User: The target is a KaiB domain-containing protein from an Acidobacteriota bacterium.

Target sequence: MLLRRILRLVHPRPAVGKTRIELVLYVSAASSHTATARRNCEALLARFDQRRVRFEVCDISRHPDRAESDGICFTPVLMKKRPLPRAYVIGDLSNTAALMDLLVSCGVDPLR

Starting nanobody, numbered sequentially along the chain: EVQLVESGGGLVQAGGSLRLSCVASGIEPDFNIRAWYRQPPGNERDWVATIAASGAVIADSVKGRFTVSRDNAKNTLYLQMNSLEPEDTATYYCWDNSRQIWGQGTLVTVSS

In silico complex, binder last:
């Protein structure tokens, strides 16, 4: 506790003071929609500061416990895990408006 | 253990080239978002480039001079730096988005 507090004061983490969004894309490796969803999601997110966006991909066949605990019944689906409340974008993200709205609503702006 | 290790930094003459490497271990070599940042002496870390499965995004300040690529078989990210200028002098860091970790950095010094 104290050591981490001292390290934070001396060596502050880059994400301190800015809103961070955490996203999980749930997929199934067997689906052709999976590749499209990953490509579209990663292409959009790559334009943002990676320190402000946490993004991971979860294959439900490899991690069924996580899918169950998060209430995932369909793939592909993008879940905003944080900040609360949770939000979901269903489908392959061919229209990026919903994800853009999530990023902007959390104070994450595109890089130049 | 999850690690990123940068290498390839050094002293280079203005107009010269360097290739930096970032080797990841303990992380799956699947399609993930990784990035290069740099920290000039006495300044904050600035974004340089991002790479995902869908392609790369390069900061405007180095576009045309720097390129980024990845070798998934070696779990390695590369930054090719050409036409180096003294203002490119910085410690260069690799960032992995899903694990939210930095490498140790590699120092690049560009002399005039």
């Amino acid at each position: 506790m104290l050591l981490r507090r001292i390290l934070r004061l001396v060596h502050p983490r880059p994400a301190v003071g800015k809103t961070r969004i955490e996203l999980v894309l749930y997929v199934s490796a067997a689906s052709s929609h999976t590749a499209t969803a990953r490509r579209n999601c990663e292409a959009l997110l790559a334009r943002f500061d990676q320190r402000r966006v946490r993004f991971e991909v979860c294959d439900i066949s490899r991690h069924p416990d996580r899918a169950e605990s998060d209430g995932i019944c369909f793939t592909p689906v993008l879940m905003k895990k944080r900040p609360l409340p949770r939000a979901y974008v269903i489908g392959d993200l061919s229209n990026t408006a919903a994800l853009m709205d999530l990023l902007v609503s959390c104070g994450v702006d595109p890089l130049r | 253990e999850v690690q990123l290790v940068e290498s390839g930094g050094g002293l280079v003459q203005a107009g010269g080239s360097l290739r930096l490497s970032c080797v990841a271990s303990g992380i799956e070599p699947d399609f993930n978002i990784r990035a290069w940042y740099r920290q000039p002496p006495g300044n904050e870390r600035d974004w340089v480039a991002t790479i995902a499965a869908s392609g790369a995004v390069i900061a405007d300040s180095v576009k045309g001079r720097f390129t980024v690529s990845r070798d998934n078989a070696k779990n390695t990210l590369y930054l090719q730096m050409n036409s180096l200028e003294p203002e490119d002098t910085a410690t260069y860091y690799c960032w992995d988005n899903s694990r939210q970790i930095w490498g140790q950095g590699t120092l690049v010094t560009v002399s005039s």

Reply: Every structure and outcome here is a computational prediction, with no experimental confirmation.

User: Should I prioritize I33K+T50L when choosing binders to make?

Reply: No, predicted binding falls sharply. The binder's I33 in CDR1 rests on target E42, L45 and Q50, and its T50 in CDR2 on target A46 and Q50. The mutant has no reliable pose, so the cause is unclear.

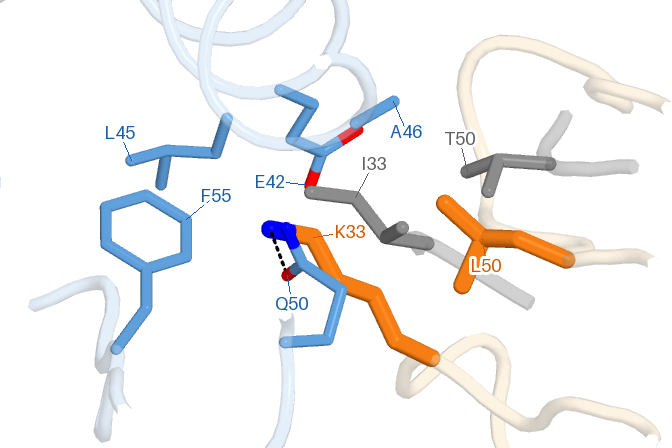
I33K+T50L near target E42, L45, A46 and Q50, with old side chains gray, new ones orange and target residues blue. The close-ups each come from a single predicted structure, whose polar contacts are dashed; the text counts only contacts that most of the models share.

User: Hypothetically, would I33W+S98H make binding worse or better?

Reply: Worse, in the prediction. W33 reaches target V53 and F55 but leaves E42, and binder Y37 loses its hydrogen bonds to target D49 and Q50. H98 in CDR3 keeps the backbone bond to target R54. Tryptophan may be too bulky here.

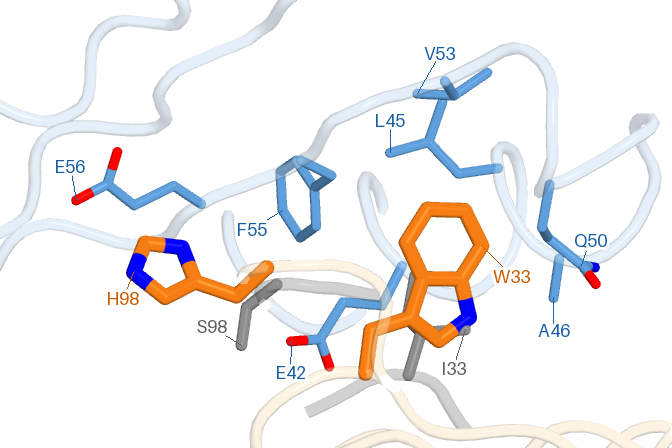
I33W+S98H near target L45, Q50, V53 and F55.

User: Would E28G+I33F bind more weakly than the parent sequence, or more strongly?

Reply: Probably neither; the predictions are roughly equal. CDR1 position 28 has no lasting target contact either way. F33 keeps isoleucine's partners and adds target A46 and F55, without an overall gain.

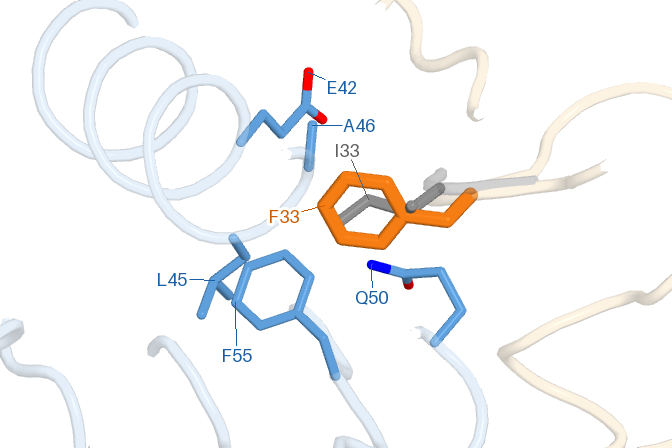
I33F near target E42, L45, A46 and F55.

User: Does I33F+S98Q outperform the parent sequence?

Reply: No, they are predicted to perform alike. F33 makes the same broader contacts, while Q98 only grazes target R54, where serine made a backbone hydrogen bond.

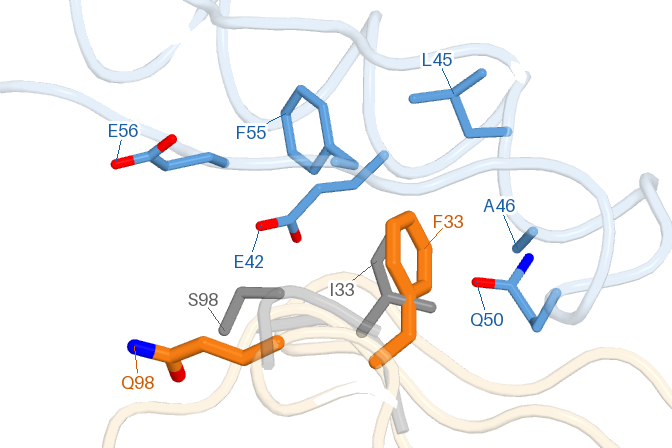
I33F+S98Q near target L45, A46, F55 and E56.

User: Is I33M+S54D worse at binding than the parent sequence?

Reply: No, it is predicted to be better, and becomes the parent sequence. M33 keeps target E42 and L45 and trades Q50 for F55, plausibly a good fit for a flexible hydrophobic chain. In CDR2, position 54 moves from target A43 to positively charged R39. Either swap could be responsible.

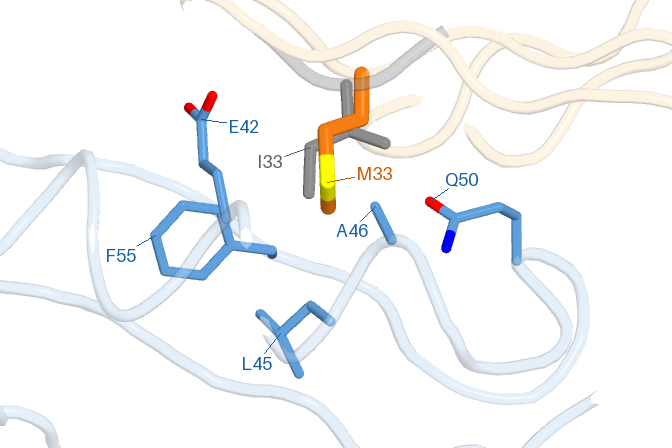
I33M near target E42, L45 and F55.

User: Any binding penalty from F31D?

Reply: None predicted, and no bonus either. This CDR1 residue keeps its backbone hydrogen bond to target R38 and adds a salt bridge with it. Water may compete enough to cancel the benefit.

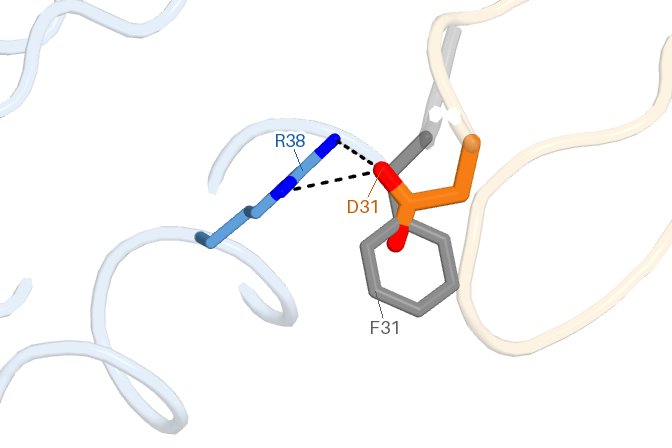
F31D near target R38.

User: Should I prioritize D54E+Q100R?

Reply: Yes, predicted binding rises, and both swaps carry forward. The longer E54 forms a salt bridge with target R39. In CDR3, Q100 hydrogen-bonded to target R20 and the Q50 backbone; R100 bonds to T19 and the backbones of Q50, R51 and V53. Arginine's many donors suit backbone carbonyls, though the swaps' shares cannot be separated.

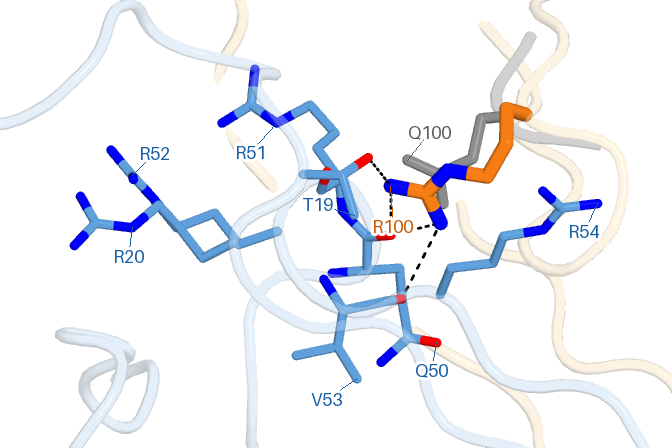
Q100R near target T19, Q50, R51 and V53.

User: Would S98D+R100T make binding worse or better?

Reply: Much worse, according to the model. D98 keeps the backbone bond to target R54, but T100 merely lies against target R20 and R54. Threonine is probably too short to replace arginine's hydrogen bonds.

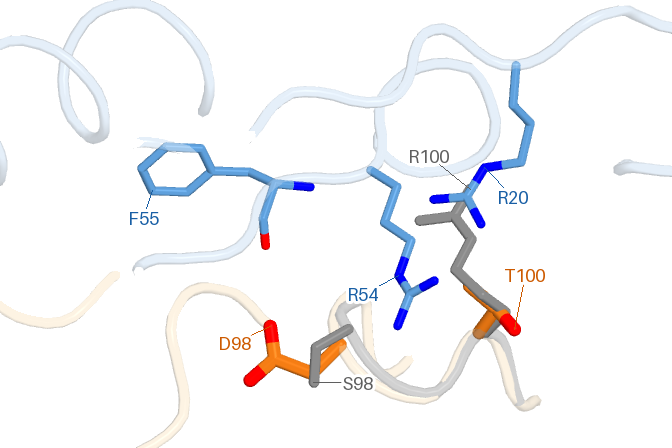
S98D+R100T near target R20 and R54, with the old binder laid onto the new pose.

User: Would N97H+S98R bind more weakly or more strongly?

Reply: Far more weakly, the prediction suggests. The parent's N97 in CDR3 hydrogen-bonds to the backbones of target Q50, V53 and F55, and S98 bonds to target R54. Disrupting that network could be costly, but the mutant's pose is too uncertain to tell.

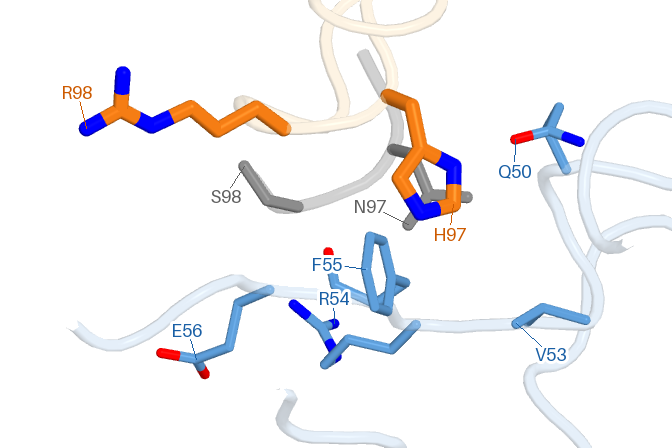
N97H+S98R near target Q50, V53, R54 and F55.

User: Does F31Y+A59W outperform the parent sequence?

Reply: No, their predicted binding is similar. Y31 retains the backbone bond to target R38, and W59 in CDR2 only brushes target R112, as alanine did. Neither new side chain finds much to hold.

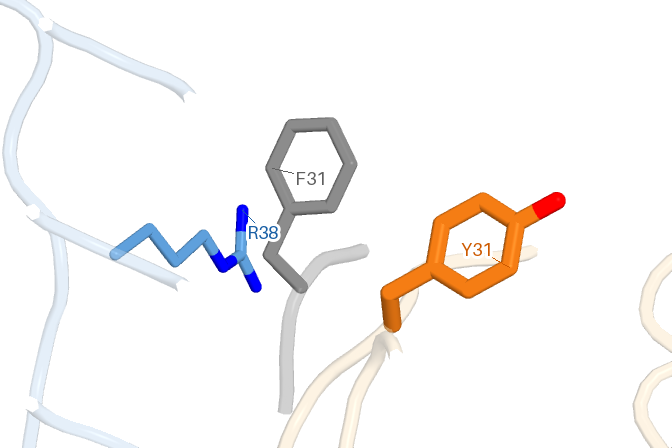
F31Y near target R38.

User: Is A53V worse at binding than the parent sequence?

Reply: No, it is predicted to be better, so it joins the parent sequence. This CDR2 residue keeps its backbone bond to target E42 and now also nestles against R38 and E42. Valine probably covers the nonpolar stems of those charged side chains, which alanine is too small to do.

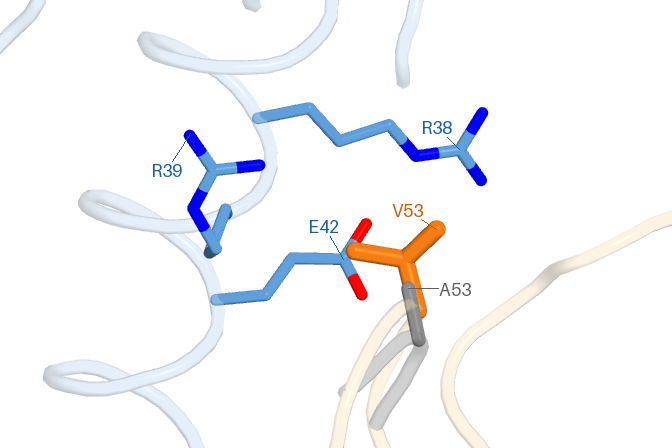
A53V near target R38, R39 and E42.

User: Any binding penalty from S98G+R100Y?

Reply: Yes, a large predicted penalty. G98 keeps the backbone bond to target R54. Y100 lies against target R20, R51 and R54, but of arginine's hydrogen bonds only that to the R51 backbone survives. A ring seems a poor substitute, though glycine may contribute.

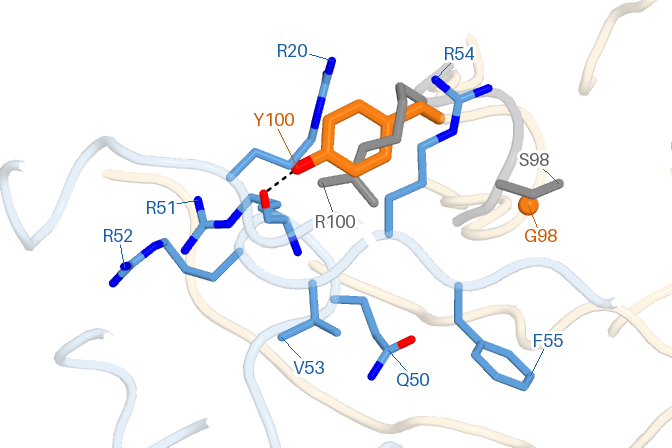
S98G+R100Y near target R20, R51 and R54.

User: Should I prioritize V53E+R100Q?

Reply: No, predicted binding falls. Binder E53 gains a salt bridge with target R38 but sits near the like-charged E42. Q100 bonds to target R20 and the Q50 backbone, giving up the bonds to T19, R51 and V53. Both swaps may hurt.

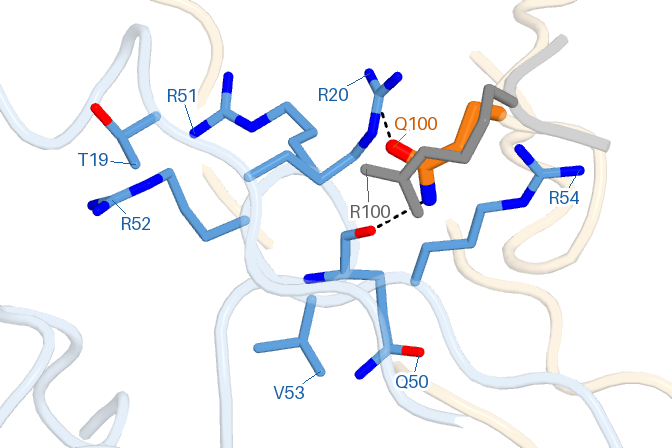
R100Q near target T19, R20, Q50 and R51.

User: Would N97H alone make binding worse or better?

Reply: Much worse, as modelled. H97 touches target Q50 and V53 but loses all of asparagine's hydrogen bonds, and binder M33 comes away from target F55. The small amide, both donor and acceptor, apparently fits this backbone as the ring cannot.

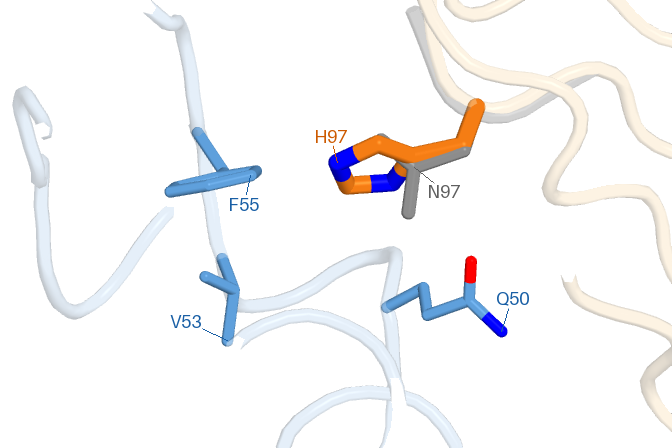
N97H near target Q50, V53 and F55, with the old binder laid onto the new pose.

User: Would M33L+V57R bind more weakly or more strongly?

Reply: Probably neither; they are predicted to be comparable. L33 keeps methionine's contacts with target E42, L45 and F55. R57 in CDR2 still touches target A46 but approaches the like-charged R47, and binder D60 loses its hold on target R112. These changes may be minor or may offset each other.

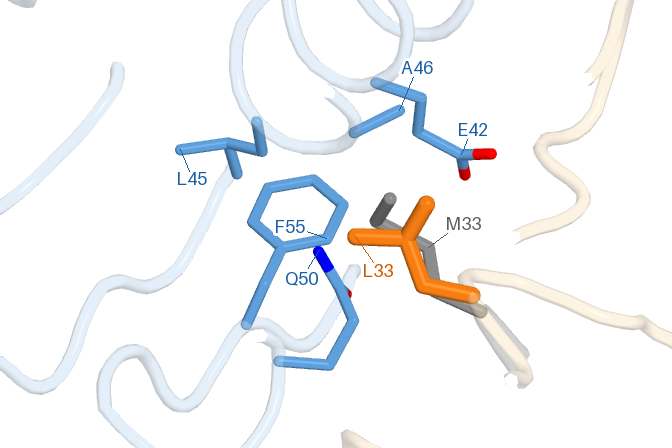
M33L near target E42, L45 and F55.

User: Does F31L+R100Y outperform the parent sequence?

Reply: No, it is predicted to underperform badly. L31 touches target R38 without the former backbone bond, and Y100 again hydrogen-bonds only to the target's R51 backbone. Both mutants with Y100 fare poorly, which points toward the loss of arginine.

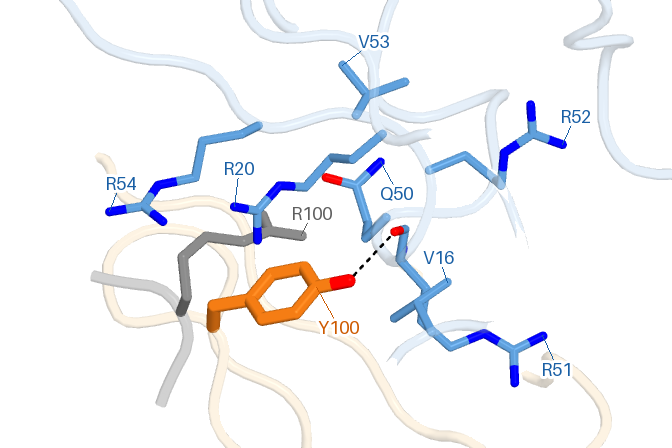
R100Y near target R20, Q50 and R51.

User: Is M33V+N97S worse at binding than the parent sequence?

Reply: Yes, it is predicted to be worse. The shorter V33 loses target L45, A46 and F55. S97 bonds to target Q50 but misses the backbone groups that asparagine held. Lost reach at either position could explain the drop.

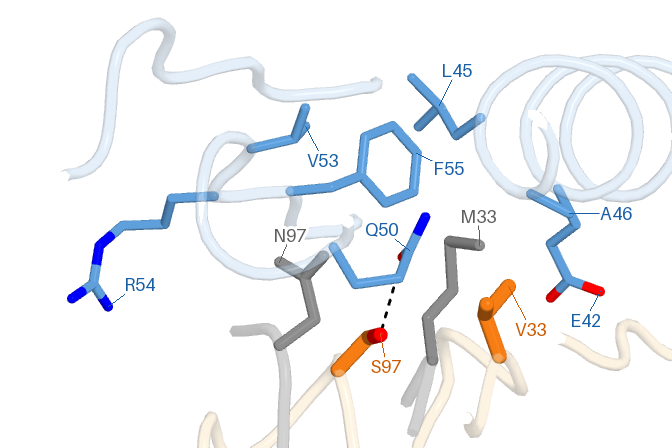
M33V+N97S near target E42, L45, Q50 and F55.

User: Any binding penalty from V53I?

Reply: None predicted, and no bonus either. Isoleucine repeats valine's packing against target R38 and E42 and its backbone bond to E42. The extra carbon seems to add nothing, so valine stays.

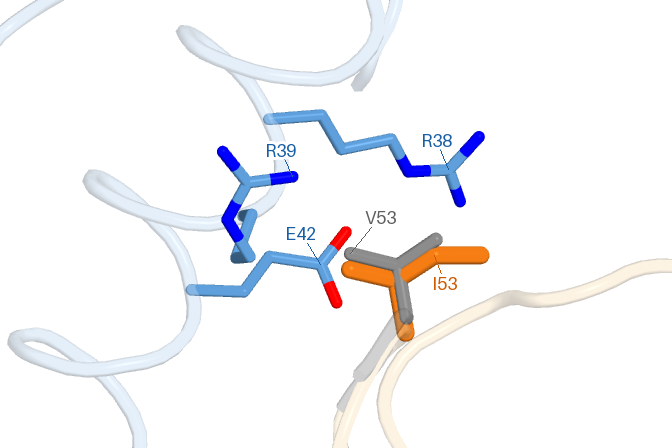
V53I near target R38, R39 and E42.

User: Which design comes out best, and what does this target want?

Reply: The best carries I33M+A53V+S54E+Q100R. It has a confidently modelled interface and is predicted to bind far better than the start.

Final sequence: EVQLVESGGGLVQAGGSLRLSCVASGIEPDFNMRAWYRQPPGNERDWVATIAVEGAVIADSVKGRFTVSRDNAKNTLYLQMNSLEPEDTATYYCWDNSRRIWGQGTLVTVSS

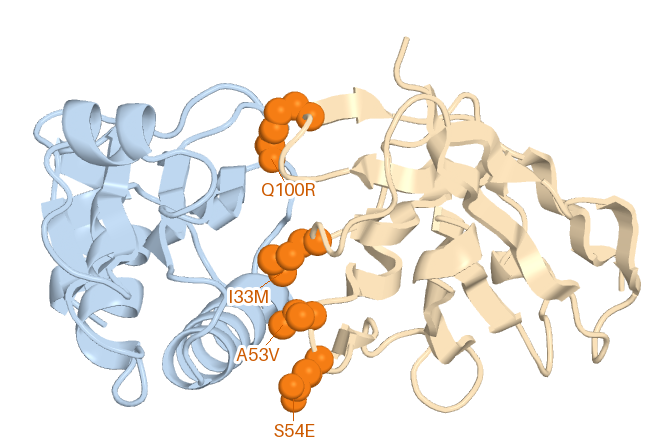
The whole final complex, with the target pale blue, the binder pale orange and the side chains that differ from the start as orange spheres.

The predictions favor hydrogen bonding from CDR3 to the target's backbone between Q50 and F55, through asparagine at binder position 97 and arginine at 100. Binder Y37 and W95 also hold target Q50, though neither is varied.

Along the target's helix, they favor a hydrophobic residue of moderate size at binder position 33, such as methionine, against target L45 and F55. Position 53 suits valine or isoleucine against target R38 and E42, and glutamate at 54 pairs with target R39. Binder positions 28, 31 and 59 offer no evident gain.

The predictions argue against replacing N97 or R100 and, less certainly because those swaps come in pairs, against lysine, tryptophan or valine at 33, or a negative charge at 53 beside target E42.